Engineer: What is the target, and where does the binder sit?

Analyst: It is an Activator of Hsp90 ATPase homologue 1/2-like C-terminal domain-containing protein from Pseudomonadota. The site combines helices, strands and loops. Every structure and every effect of a mutation here is computed, not measured.

Engineer: The target sequence is: MSDSQNIVVDEIFPHTPDAIWKALTDGELMKRWLMPAEGFAATVGKRFTFKTTPAGQWDGTIHCEVLEVVPAARFVYSWQGGHEDNVGYGSKLDTQVTWTLTAVDGGTRVHLVHSGFVVPRNDVAFKNMGDGWKKVVQRLGSALEDQA

The starting binder, a 70-residue minibinder, is: MSEEEREKEEALEKFLEQVVEVLKRYGKLDDEEAVEDVVAGVLADYYYLNEPLVSDDELKERFRKWKASQ

Predicted starting complex, target first:
Amino acid sequence: MSDSQNIVVDEIFPHTPDAIWKALTDGELMKRWLMPAEGFAATVGKRFTFKTTPAGQWDGTIHCEVLEVVPAARFVYSWQGGHEDNVGYGSKLDTQVTWTLTAVDGGTRVHLVHSGFVVPRNDVAFKNMGDGWKKVVQRLGSALEDQA
Amino acid sequence: MSEEEREKEEALEKFLEQVVEVLKRYGKLDDEEAVEDVVAGVLADYYYLNEPLVSDDELKERFRKWKASQ
């Protein structure tokens, strides 16, 4: 039985839960802090994709489906990337991204979990995306500042 | 040397370690097709969430220099 690992980012931003929610769920804003999505809407069951660099047998398409929507509080979608025939690199990801927003004094706690990385098959993605998610969350903050 | 050049060198060292680790795990250090695939895959796993900083060719050349020194 394989072990799984999770990427966690936990930051407090000086913005309301509603403002952060808009940035998380607006596909046009998402382009500025994450990446362009095709077919995105924050509706349970909606399937959408991201596209990145192909690798080996993987065509670079990340397949996602919205799993939970609790306005201004919780947004969950699946993240399926990579390819079964790629071993140790660009390998199959069957994972989930969970955003949780909590109002706190002076702002909102933004808690991101990207879960379901399988050890060791997803090790490279886990290591590289772990640092990447920290940068993505900082870009979310910057996109909120630019939203005037 | 610029901060951007230092950042790129640090990234190349990190990615080289990842490429070597994967190739060793699967016994493919001498397989040129596998090297090309693993270089591309390591960078693709980085590019999920990061802007390109290092090219495939740069990482391949760094691997070849490392391999020749072994």

In the binder's second helix, A40 grazes target A55, and Y47 hydrogen-bonds through its backbone to target T52. Does A40N/Y47F make a better binder?

Analyst: No, a worse one, by prediction. Both contacts survive, so they don't explain the loss.

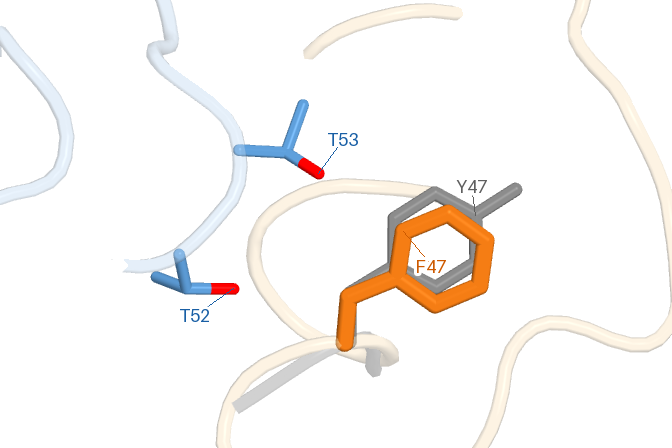
Y47F beside target T52 and T53, with the old side chain gray, the new orange and target residues blue. Each close-up shows one of several predicted models, with close polar atoms joined by dashes; the text follows the consensus of the predictions, so the two can differ.

Engineer: Binder G41, in the same helix, lightly touches target A55, Y89 and G90. Tighter or looser after G41L?

Analyst: Much looser, the prediction says, with no reliable placement. Leucine may be hard to accommodate in this sequence context.

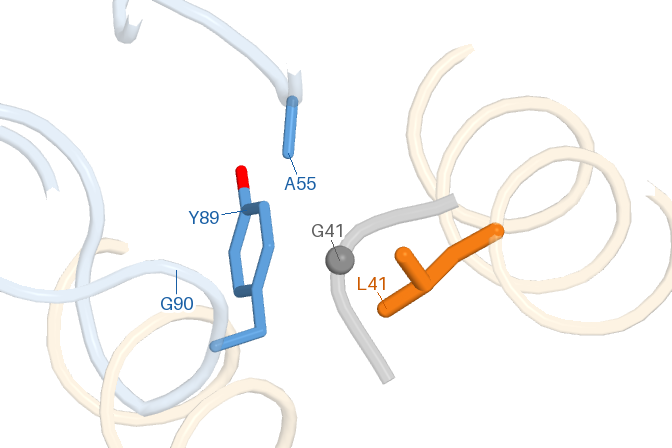
G41L overlaid on the earlier pose, near target A55, Y89 and G90.

Engineer: First-helix E21 brushes target K127, and loop residue N50 brushes target N128, G132 and K135. True or false: E21K/N50T would cost binding.

Analyst: True, predicted binding falls sharply and the pose is uncertain. Lysine might repel K127, but N50T could equally be responsible.

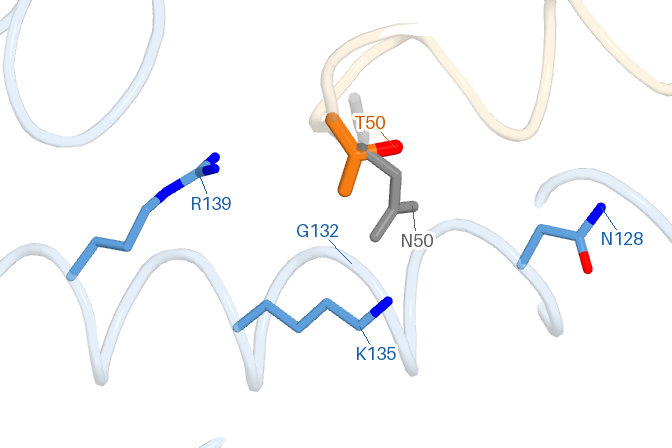
N50T with target N128, G132, K135 and R139.

Engineer: In the first helix, F15 grazes target N128 and E21 grazes K127. Is F15L/E21Q predicted to be the better binder?

Analyst: Yes, predicted better, and it becomes the running best. L15 still grazes N128, while Q21 has no lasting contact. Binder Y48 gains target G81, and binder L49 loses target V136. The helices may settle differently, though neither mutation can be credited alone.

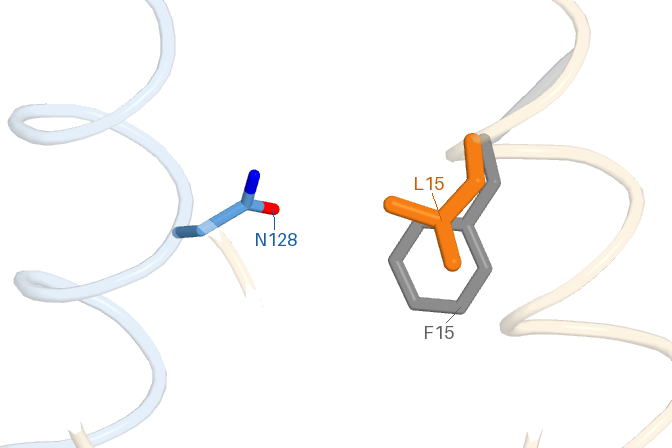
F15L beside target N128.

Engineer: Second-helix D45 hydrogen-bonds to target G90's backbone and rests against V124 and A125. Binder L49 meets target W79, M129, G132 and W133. How does binding shift, if at all, with D45G/L49V?

Analyst: Steeply downward in the model, with no dependable pose. Glycine removes a hydrogen-bonding side chain and valine shortens a hydrophobic one. Both also favor helices less.

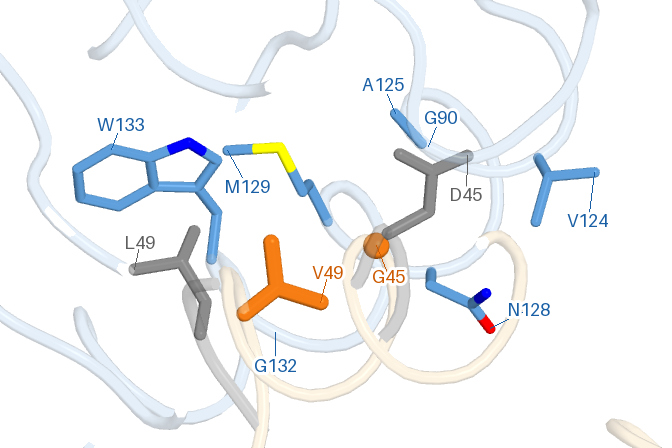
D45G/L49V overlaid on the earlier pose, near target G90, V124, A125, N128, M129, G132 and W133.

Engineer: Second-helix Y48 nestles among target W58, I62, W79, G81, L93 and M129, and hydrogen-bonds to G82's backbone. Tell me whether Y48P affects binding.

Analyst: It seems to: predicted binding weakens greatly, and the placement is unresolved. Proline probably empties that largely hydrophobic pocket and distorts the helix.

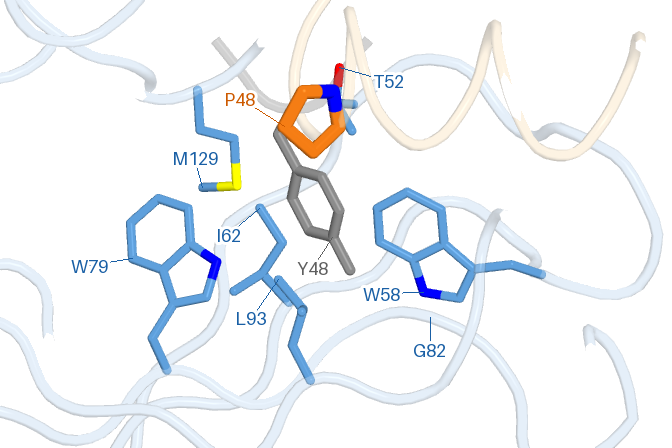
Y48P overlaid on the earlier pose, near target T52, W58, I62, W79, G82, L93 and M129.

Engineer: With F15L/E21Q in place, binder G41 just reaches target Y89 and G90. Does G41L make this a better binder?

Analyst: Yes, far better by prediction, and it is the new running best. L41 lies against target Y89 and S91, plausibly adding nonpolar contact while steadying the helix. The same mutation failed in the starting sequence, so its effect appears to depend on F15L/E21Q, for reasons the contacts leave unclear.

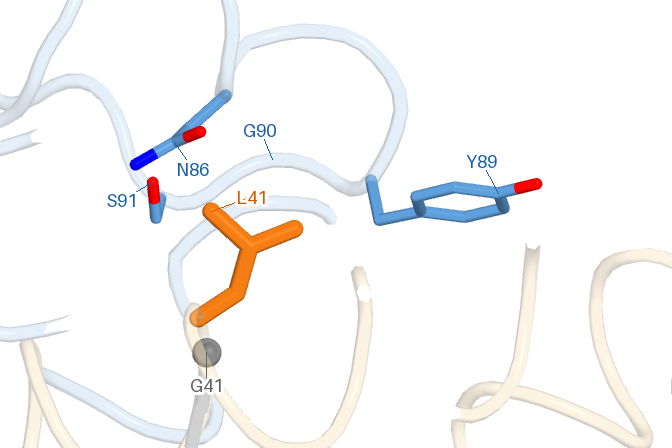
G41L with target N86, Y89, G90 and S91.

Engineer: Binder D45 now rests against target V124 and A125 and hydrogen-bonds to A125's backbone. Tighter or looser after D45A?

Analyst: Far looser in the model, without a trustworthy pose. Alanine suits helices, so the missing carboxylate, which can accept backbone hydrogen bonds, is the likelier cause.

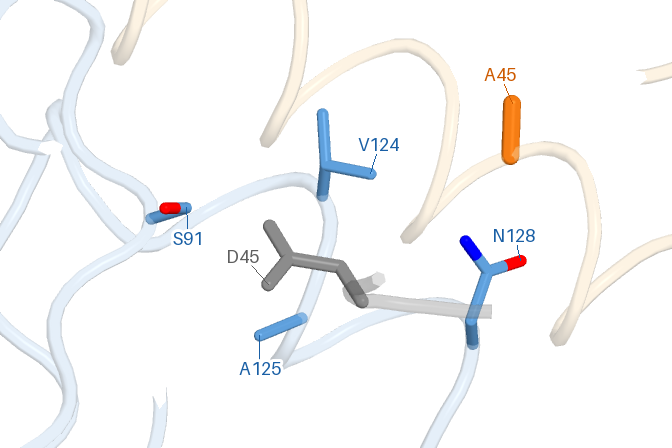
D45A overlaid on the earlier pose, near target S91, V124, A125 and N128.

Engineer: In the first helix, V22 touches target Y89 and R25 forms a salt bridge with target D123. True or false: V22Y/R25E would cost binding.

Analyst: True, much predicted binding is lost, along with any clear placement. Glutamate may repel D123, tyrosine may crowd Y89, or both.

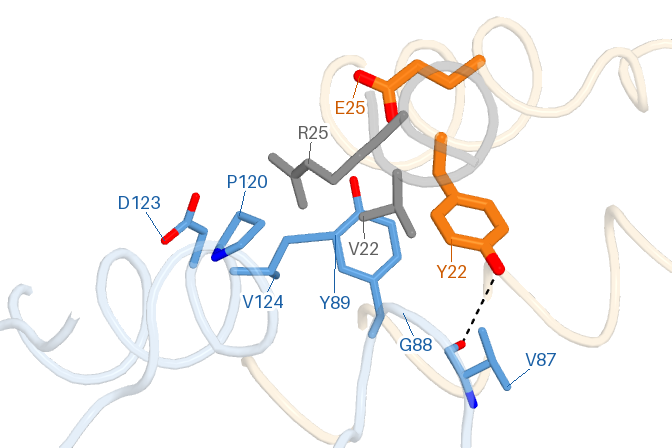
V22Y/R25E with target V87, G88, Y89, P120, D123 and V124.

Engineer: Binder A40 skims target A55 and G56, while Y48 fills its pocket and bonds to G82. Is A40V/Y48F predicted to be better?

Analyst: No, predicted far worse, with an uncertain pose. Phenylalanine keeps the ring but lacks the hydroxyl that probably makes that bond. Valine may also strain the helix, so the hydroxyl's role isn't isolated.

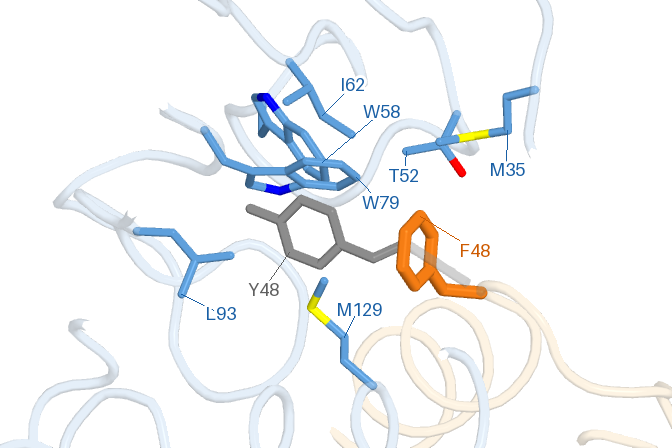
Y48F with target M35, T52, W58, I62, W79, L93 and M129.

Engineer: Binder R25 pairs with target D123, and Y48 sits against W58 and W79. Which way does binding move with R25K/Y48P?

Analyst: Far downward, as modelled, and no pose is convincing. Lysine keeps the charge, and Y48P already failed alone, so this says little about position 25.

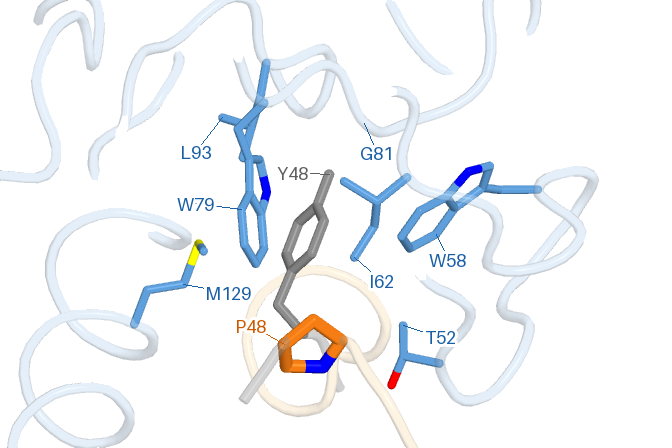
Y48P overlaid on the earlier pose, near target T52, W58, I62, W79, G81, L93 and M129.

Engineer: Besides its backbone bond to T52, binder Y47 lies along target T53, P54 and A55. L49 touches M129, G132 and W133. Does Y47D/L49A affect binding?

Analyst: Apparently: predicted binding weakens severely, with no settled placement. Aspartate trades a broad ring for a charge and alanine shrinks the leucine, so both probably sacrifice nonpolar contact.

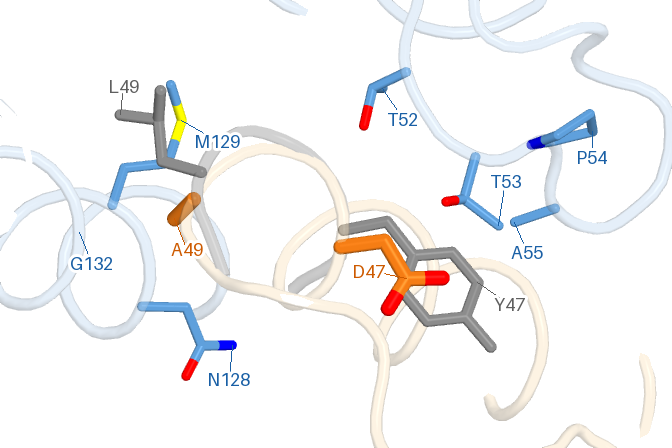
Y47D/L49A overlaid on the earlier pose, near target T52, T53, P54, A55, N128, M129 and G132.

Engineer: Binder L41 leans against target Y89 and S91, and loop residue P52 grazes target T53. Does L41T/P52F make a better binder?

Analyst: No, a much worse one by prediction, and its position is doubtful. Threonine may cover Y89 poorly, or losing proline may loosen the binder's loop.

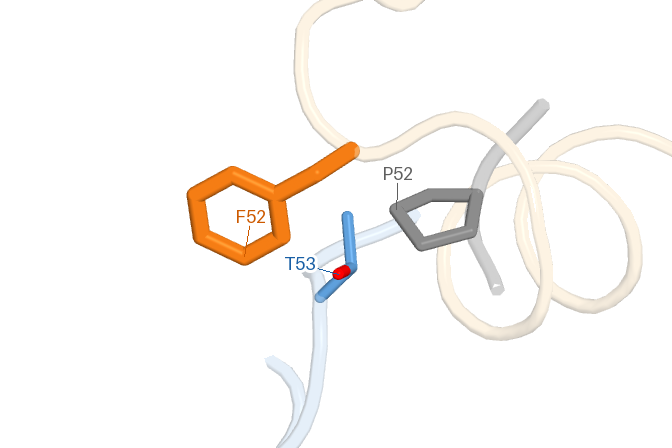
P52F overlaid on the earlier pose, near target T53.

Engineer: In the running best, with L41, Y48 keeps its pocket contacts and G82 bond. Tighter or looser after Y48P alone?

Analyst: Much looser in the prediction, again without a credible pose. L41 apparently cannot compensate for a vacated pocket and a disrupted helix.

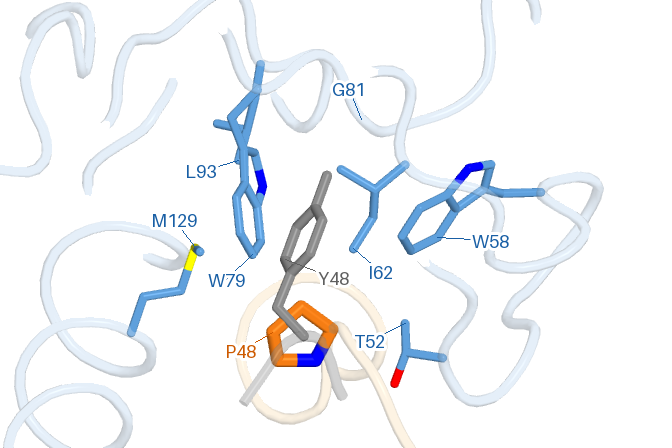
Y48P overlaid on the earlier pose, near target T52, W58, I62, W79, G81, L93 and M129.

Engineer: Second-helix Y46 touches target N128, and Y48 occupies the pocket by W79. True or false: Y46F/Y48L would cost binding.

Analyst: True, the predicted loss is large and the placement unreliable. Leucine offers neither ring nor hydroxyl, so hydrophobicity alone may not suffice at 48, although Y46 loses its hydroxyl too.

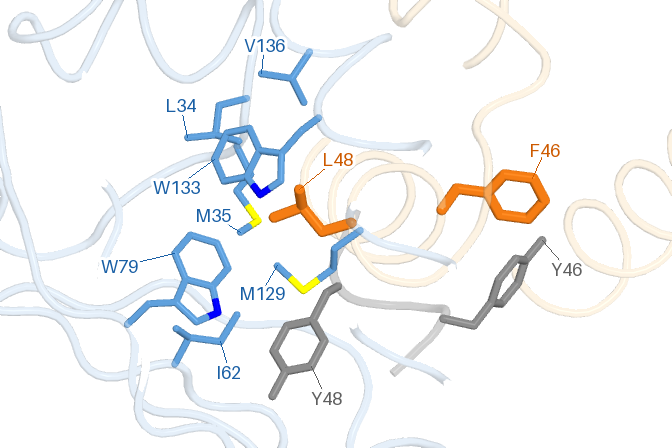
Y46F/Y48L with target L34, M35, I62, W79, M129, W133 and V136.

Engineer: Binder D45 bonds to target A125, and L49 contacts M129, G132 and W133. Is D45A/L49S predicted to be better?

Analyst: No, predicted far worse, with no firm pose. D45A alone could account for that, though small, polar serine also seems ill suited beside methionine and tryptophan.

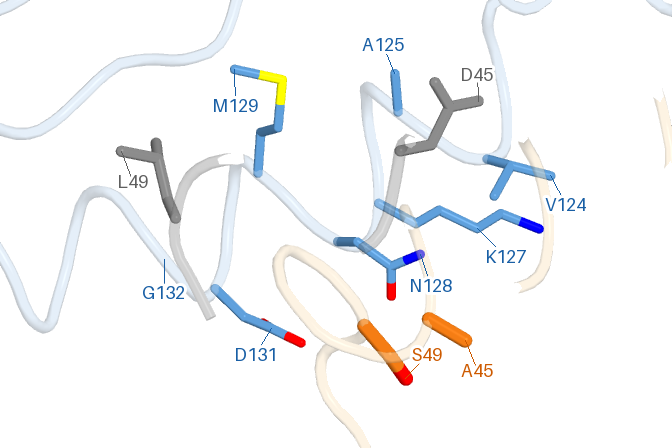
D45A/L49S overlaid on the earlier pose, near target V124, A125, K127, N128, M129, D131 and G132.

Engineer: Which design is best overall?

Analyst: F15L/E21Q/G41L, which has a confidently modelled interface and is predicted to bind far better than the start. Its sequence is: MSEEEREKEEALEKLLEQVVQVLKRYGKLDDEEAVEDVVALVLADYYYLNEPLVSDDELKERFRKWKASQ

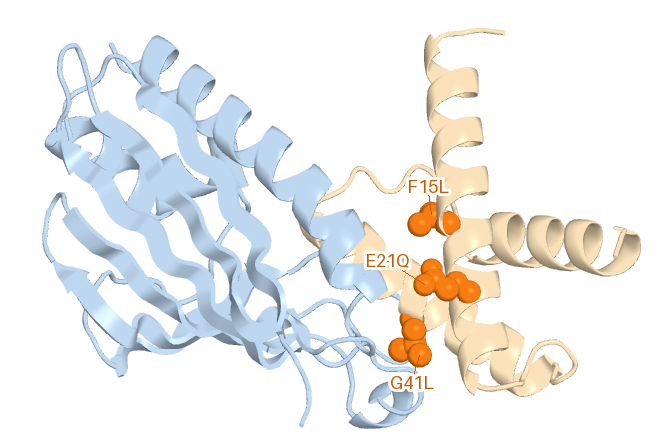
The final complex, with the target pale blue, the binder pale orange and the changed side chains as orange spheres.

Engineer: What does this target want from a binder?

Analyst: The predictions favor a second helix with tyrosine at 48, filling the target's W58/W79 pocket and bonding to G82, and aspartate at 45, bonding to the target backbone. They favor leucine at 41 against Y89, but only with L15 and Q21 present. Aromatic Y47 along target T53 to A55 and hydrophobic L49 against M129 and W133 also look useful, though neither is tested alone.

In the modelled first helix, K14 and R25 pair with target D131 and D123, K14 and Q18 hydrogen-bond to N128, and V22 and Y26 help cover Y89.

The predictions argue most clearly against proline at 48 and alanine at 45. On evidence from paired mutations only, they also disfavor other replacements for Y48, smaller residues at 49 and a negative charge facing D123.